Nanobody variants against the ArsR regulator from Thiomonas

The target was the bacterial regulatory protein ArsR from Thiomonas: MTPAPQIFANTLATTDQAQEGDALEAVFQEAAELFAALACPTRLQIVCQLRHGDQTVHGLVDCIDSSQPNISGHLRLLRQAGIVRRERSGRQVTYRLSSTLADALCAAVCIVN

The starting nanobody, numbered sequentially along the chain, was: EVQLVESGGGLVQPGGSLRLSCAASGFTIGDYFMSWVRQAPGKGLEWIGRITRMGTTKYNPSLKSLVTISRDNSKNTLYLQMNSLRAEDTATYYCYRAEFDVIRLIVKEIIWGQGTTVTVSS

Every structure and binding outcome here was computed, and none was measured.

Design 1 carried F33W in the binder's CDR1, and its predicted affinity sank below that of the starting design, which served as the reference. Neither could be placed reliably on the target, so no contacts explained why the larger aromatic ring fared worse. F33 was retained.

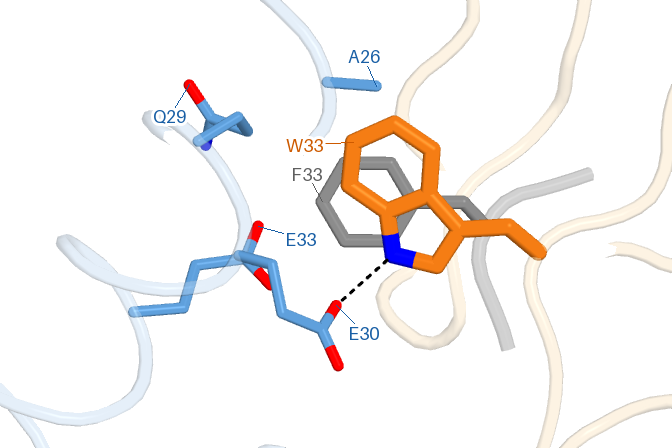
Binder mutation F33W, with the old side chain in gray, the new one in orange, and target residues A26, Q29, E30 and E33 in blue. The close-ups each come from a single predicted structure, whose polar contacts are dashed; a bond that most other predictions lack is treated as absent in the text.

With V102L in CDR3, design 2 was predicted to bind far more tightly. The valine version had no dependable binding position, whereas L102 lay against E30 and A31 on a target helix. Leucine is one carbon longer and branches farther from the backbone, which probably let it reach the alanine methyl group and the nonpolar stem of the glutamate. This design became the reference.

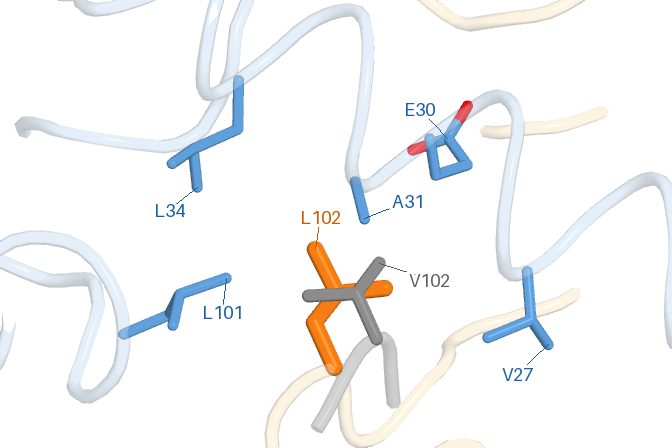
Binder mutation V102L with target residues V27, E30, A31, L34 and L101.

After T56Y in CDR2, the computed affinity of design 3 was far lower. T56 had formed a hydrogen bond with target E33, and with tyrosine the complex could no longer be modelled with confidence. Tyrosine also has a hydroxyl, but carries it at the end of a large ring, probably too far out to serve the same partner. The mutation was dropped.

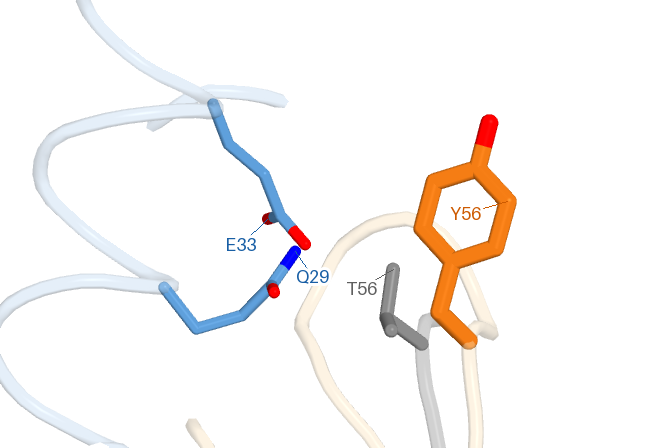
Binder mutation T56Y beside target residues Q29 and E33.

Design 4 introduced R53N in CDR2, and its predicted affinity fell far below the reference. R53 had rested on target Q80, A81 and G82, where a helix gives way to a loop. The variant had no reliable placement, perhaps because asparagine was too short to cover that surface. R53 stayed.

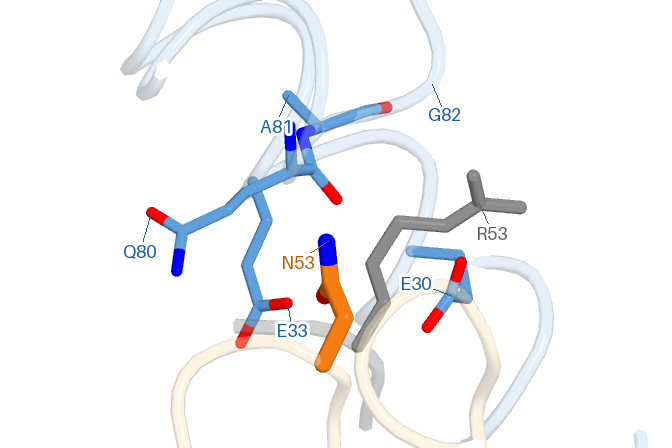
Binder mutation R53N, laid onto the earlier design's pose, with target residues E30, E33, Q80, A81 and G82.

With K58S in CDR2, design 5 was expected to bind more loosely. K58 had lain against target E25, while S58 kept no consistent contact. Binder R50 picked up a contact with target A26, but this apparently did not make up for removing a long, positive side chain from beside an acidic one. The reference kept K58.

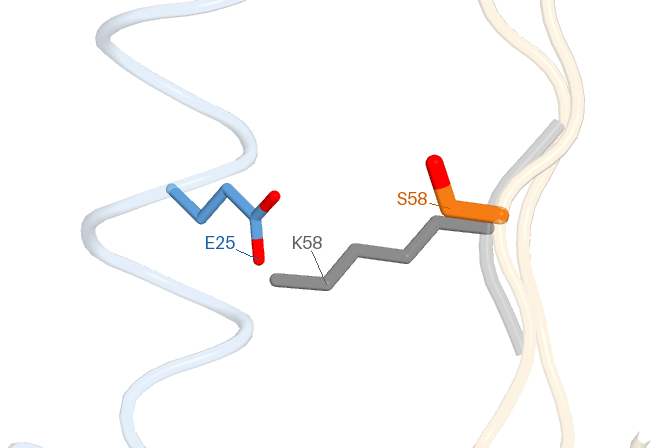
Binder mutation K58S beside target residue E25.

After R53T, the modelled affinity of design 6 was much lower. The arginine's contacts with target Q80, A81 and G82 gave way to an uncertain binding position. Threonine is short and branches next to the backbone, so it probably could not match arginine's reach. It was not kept.

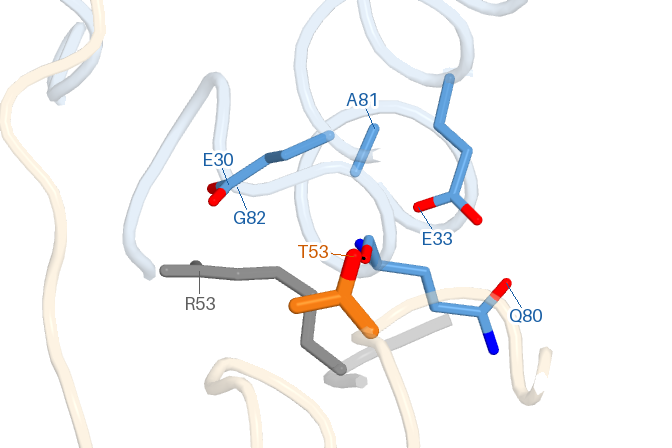
Binder mutation R53T with target residues E30, E33, Q80, A81 and G82.

Design 7 carried R50T in CDR2, and its computed affinity dropped far below the reference. R50 had made a salt bridge with target E25, which a short, neutral threonine cannot form, and the variant did not settle into a credible complex. Together with K58S, this suggested that the surface around target E25 favored long, basic partners. R50 remained.

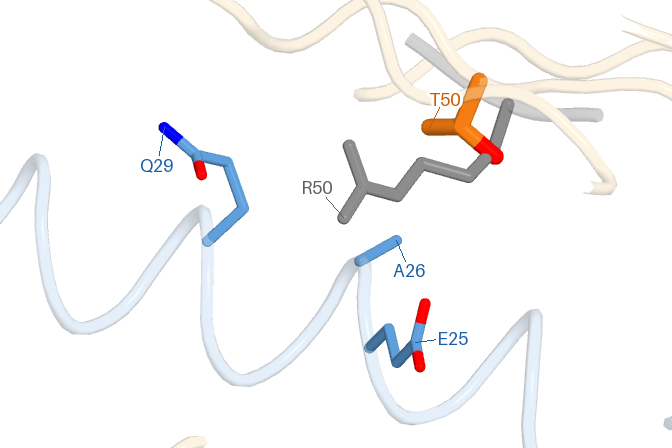
Binder mutation R50T near target residues E25, A26 and Q29.

With L105R in CDR3, design 8 was predicted to bind far more loosely. L105 had packed against target V27 and F28, and the arginine variant could not be positioned confidently. Those two nonpolar side chains offer nothing to balance a buried charge, which was the likely difficulty. L105 was retained.

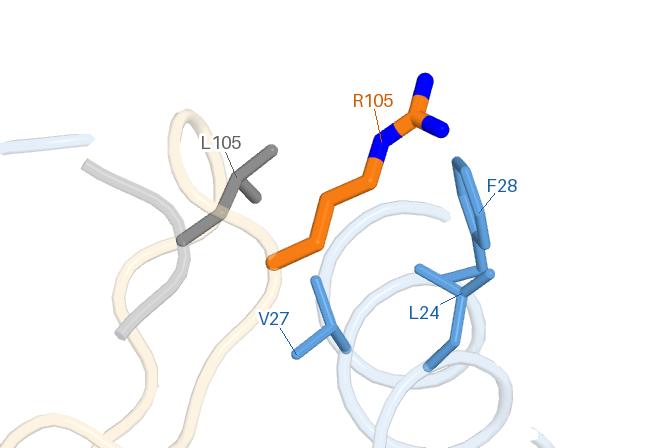
Binder mutation L105R with target residues L24, V27 and F28.

After R53S, the expected affinity of design 9 was far lower. Where arginine had covered target Q80 through G82, serine left no trustworthy model of the interface. As with asparagine and threonine, a small polar group seemed a poor substitute for the long, charged side chain. The reference was unchanged.

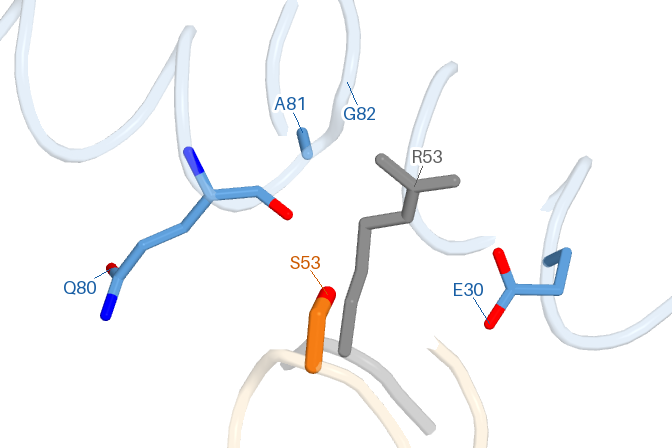
Binder mutation R53S, laid onto the earlier design's pose, with target residues E30, Q80, A81 and G82.

Design 10 introduced R53L, and its predicted affinity sank far below the reference. No dependable arrangement replaced the arginine's contacts with target Q80, A81 and G82. Nonpolar bulk alone was apparently insufficient, which pointed to arginine's length or its charged, hydrogen-bonding tip. The mutation was set aside.

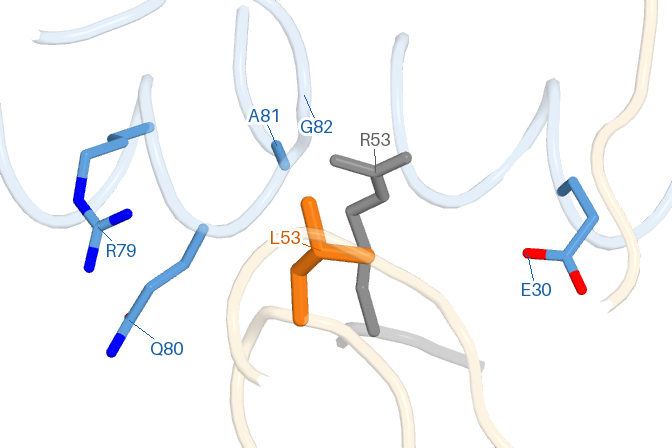
Binder mutation R53L with target residues E30, R79, Q80, A81 and G82.

With F100H in CDR3, design 11 was modelled as binding more tightly. F100 had packed against target A26, V27 and E30. H100 stayed on A26 and V27 and formed a hydrogen bond with E30, so a ring with polar nitrogens seemed better suited to this partly nonpolar, partly acidic patch.

The binder also shifted. Its F33, I106 and V107 gained contacts with target Q29, Q19 and A18, respectively. Binder D31 lost a salt bridge with target R79, binder R53 left target A81, and binder T56 lost its hydrogen bond to target E33. The gain could therefore have reflected the wider rearrangement as well as the new bond. This design, carrying V102L and F100H, became the reference.

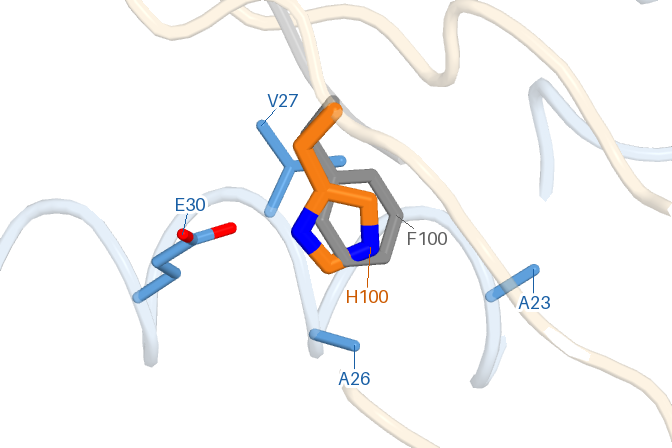
Binder mutation F100H, with the old binder laid onto the new pose, near target residues A23, A26, V27 and E30.

After K108F in CDR3, the computed affinity of design 12 was lower. K108 had only grazed target T15, and F108 found no lasting partner. The binder moved, with its D31, Y32 and R53 gaining contacts to target R79, R85 and A81. Meanwhile binder T52 and I110 came away from target E33 and A18, and the backbone of binder V107 lost its hydrogen bond to target Q19. Those losses may have outweighed the gains, and K108 stayed.

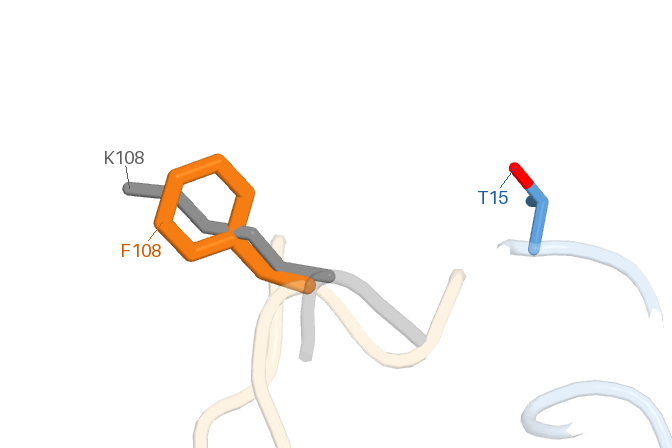
Binder mutation K108F beside target residue T15.

Design 13 carried L102N, and its predicted affinity fell far below the reference. L102 had lain against target E30, A31 and L101. N102 still touched L101 and made a hydrogen bond to E30, but lost A31. In the shifted complex, binder Y32, R53 and W112 gained contacts while binder T52, I106 and V107 lost some. Asparagine resembles leucine in shape but is polar, so this result and the earlier one with valine suggested a need for both reach and nonpolar character. L102 was kept.

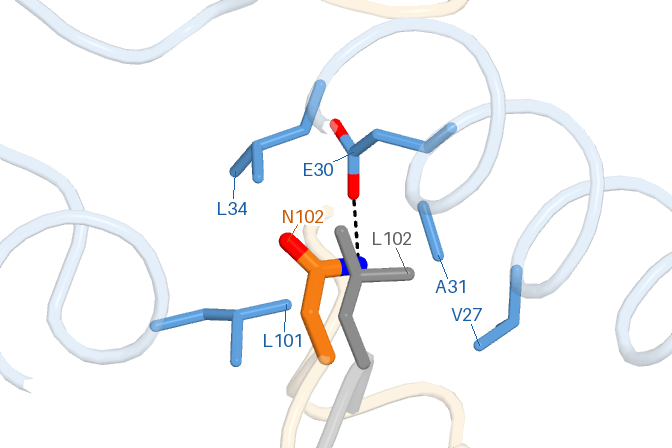
Binder mutation L102N with target residues V27, E30, A31, L34 and L101.

With T56K, design 14 was expected to bind more loosely. T56 only brushed target E33 in this reference, and K56 brushed target Q29 instead, forming no salt bridge with the nearby acid. The binder shifted and gained contacts with target R79, A81 and L12, but lost the salt bridge from its K58 to target E25, along with packing on target Q19 and A18. As with tyrosine, a larger side chain seemed hard to accommodate here. T56 remained.

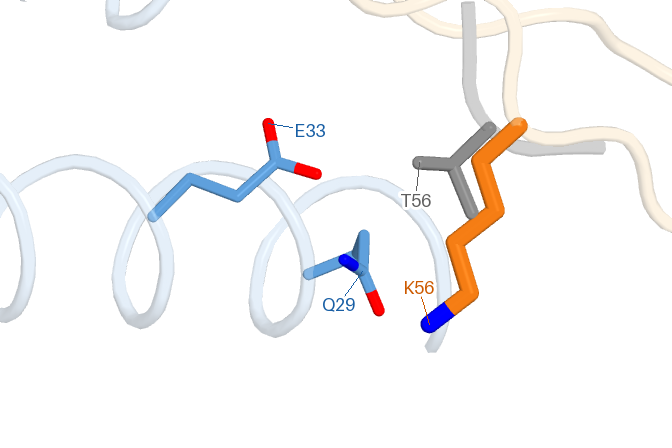
Binder mutation T56K beside target residues Q29 and E33.

After R53L, this time on the reference containing H100, the modelled affinity of design 15 was lower. R53 had formed a salt bridge with target E30 and rested on target Q80 and G82, whereas L53 kept only Q80. The binder moved, and its I106 and V107 lost contacts with target Q19 and A18. The penalty was smaller than in design 10, but leucine again appeared to lack the necessary reach and polarity. R53 stayed.

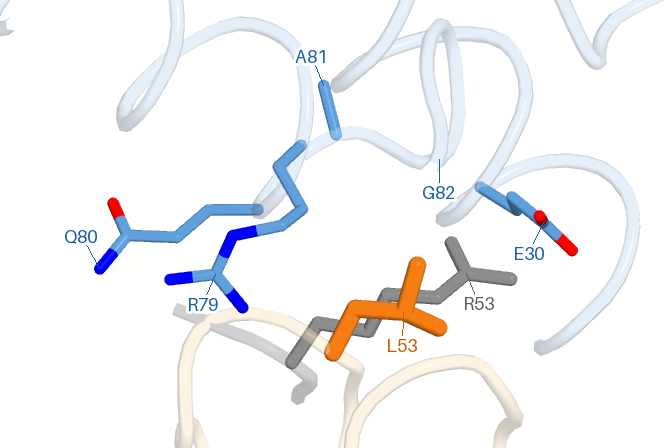
Binder mutation R53L near target residues E30, R79, Q80, A81 and G82.

Design 16 introduced I106V in CDR3, and its predicted affinity stayed about level with the reference. I106 had packed against target Q19, while V106 made only glancing contact with target Q19, L24 and V27. Isoleucine's extra carbon apparently contributed little. With no clear gain, the reference kept I106.

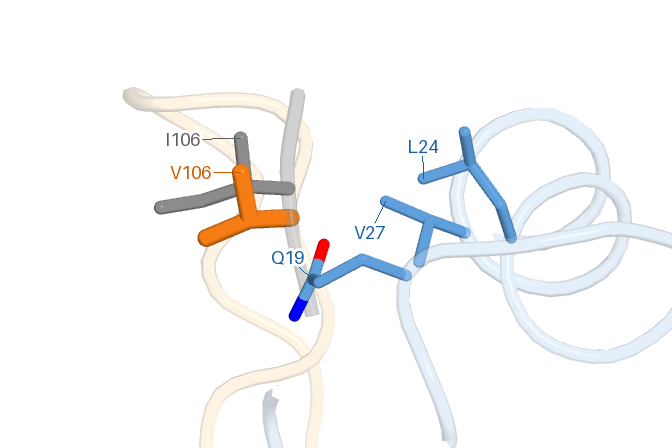
Binder mutation I106V with target residues Q19, L24 and V27.

With F33T in CDR1, design 17 was predicted to bind more tightly. Binder F33 had pressed against target A26, Q29 and E30, while T33 only skimmed A26 and E30. Binder R50 now reached target A26. Binder R53 gave up its salt bridge with target E30, but gained a hydrogen bond to the backbone of target Q80 and packing on target A81. The smaller residue probably made room for CDR2 to settle, a reading consistent with the poorer result for tryptophan. This design became the reference.

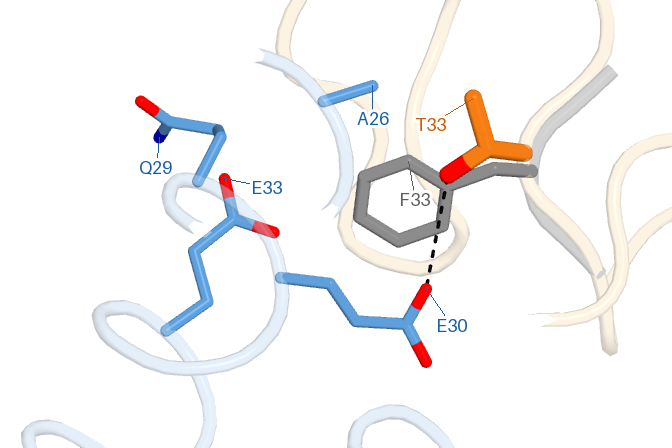
Binder mutation F33T with target residues A26, Q29, E30 and E33.

After R53G, the computed affinity of design 18 was far lower. The arginine's hydrogen bond to target Q80 and packing on target A81 were reduced to a faint touch on Q80. As the binder shifted, its D31, M54 and L102 gained contacts with target R79, Q80 and V27, while its L102 and V107 left target A31 and A23. Glycine removed the side chain and may also have made the loop more flexible. The mutation was dropped.

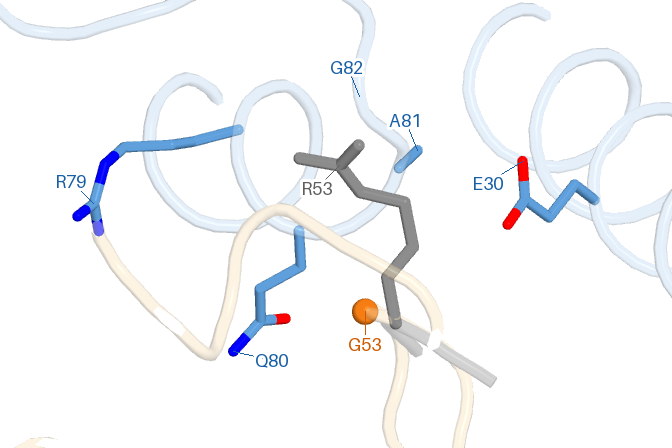
Binder mutation R53G with target residues E30, R79, Q80, A81 and G82.

The best of the series was design 17, which combined F33T, F100H and V102L and was predicted to bind far more tightly than the start, with a confidently modelled interface. Its sequence was: EVQLVESGGGLVQPGGSLRLSCAASGFTIGDYTMSWVRQAPGKGLEWIGRITRMGTTKYNPSLKSLVTISRDNSKNTLYLQMNSLRAEDTATYYCYRAEHDLIRLIVKEIIWGQGTTVTVSS

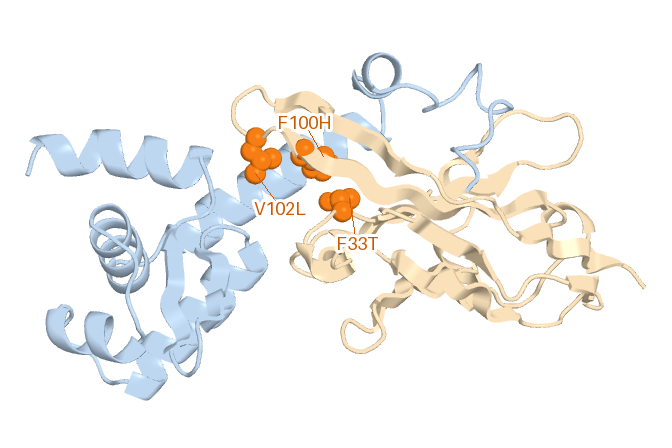
The whole final complex, with the target in pale blue, the binder in pale orange, and the side chains that differ from the start as orange spheres.

Overall, the predictions favored a binder that met the nonpolar parts of the target's helical surface with CDR3 and its acidic side chains largely with CDR2. In CDR3, they favored leucine at 102 against target E30 and A31, leucine at 105 against target V27 and F28, and histidine at 100, able to pack on target A26 and V27 while hydrogen bonding to target E30. Position 106 accepted isoleucine or valine. Binder I103, V107 and I110, with framework residues such as W47 and W112, extended the interface, although their contributions were not tested.

In CDR2, the predictions favored long, basic residues at 50 and 58 near target E25, a compact threonine at 56 hydrogen bonding to target E33, and arginine at 53 against target Q80 and A81, where every replacement tried fared worse. At binder position 33, they preferred a small threonine to an aromatic ring, even though it touched the target less. They argued against shortening the basic side chains of CDR2, adding bulk at binder 33 or 56, placing phenylalanine at 108, and putting polarity or charge in place of the leucines at 102 and 105.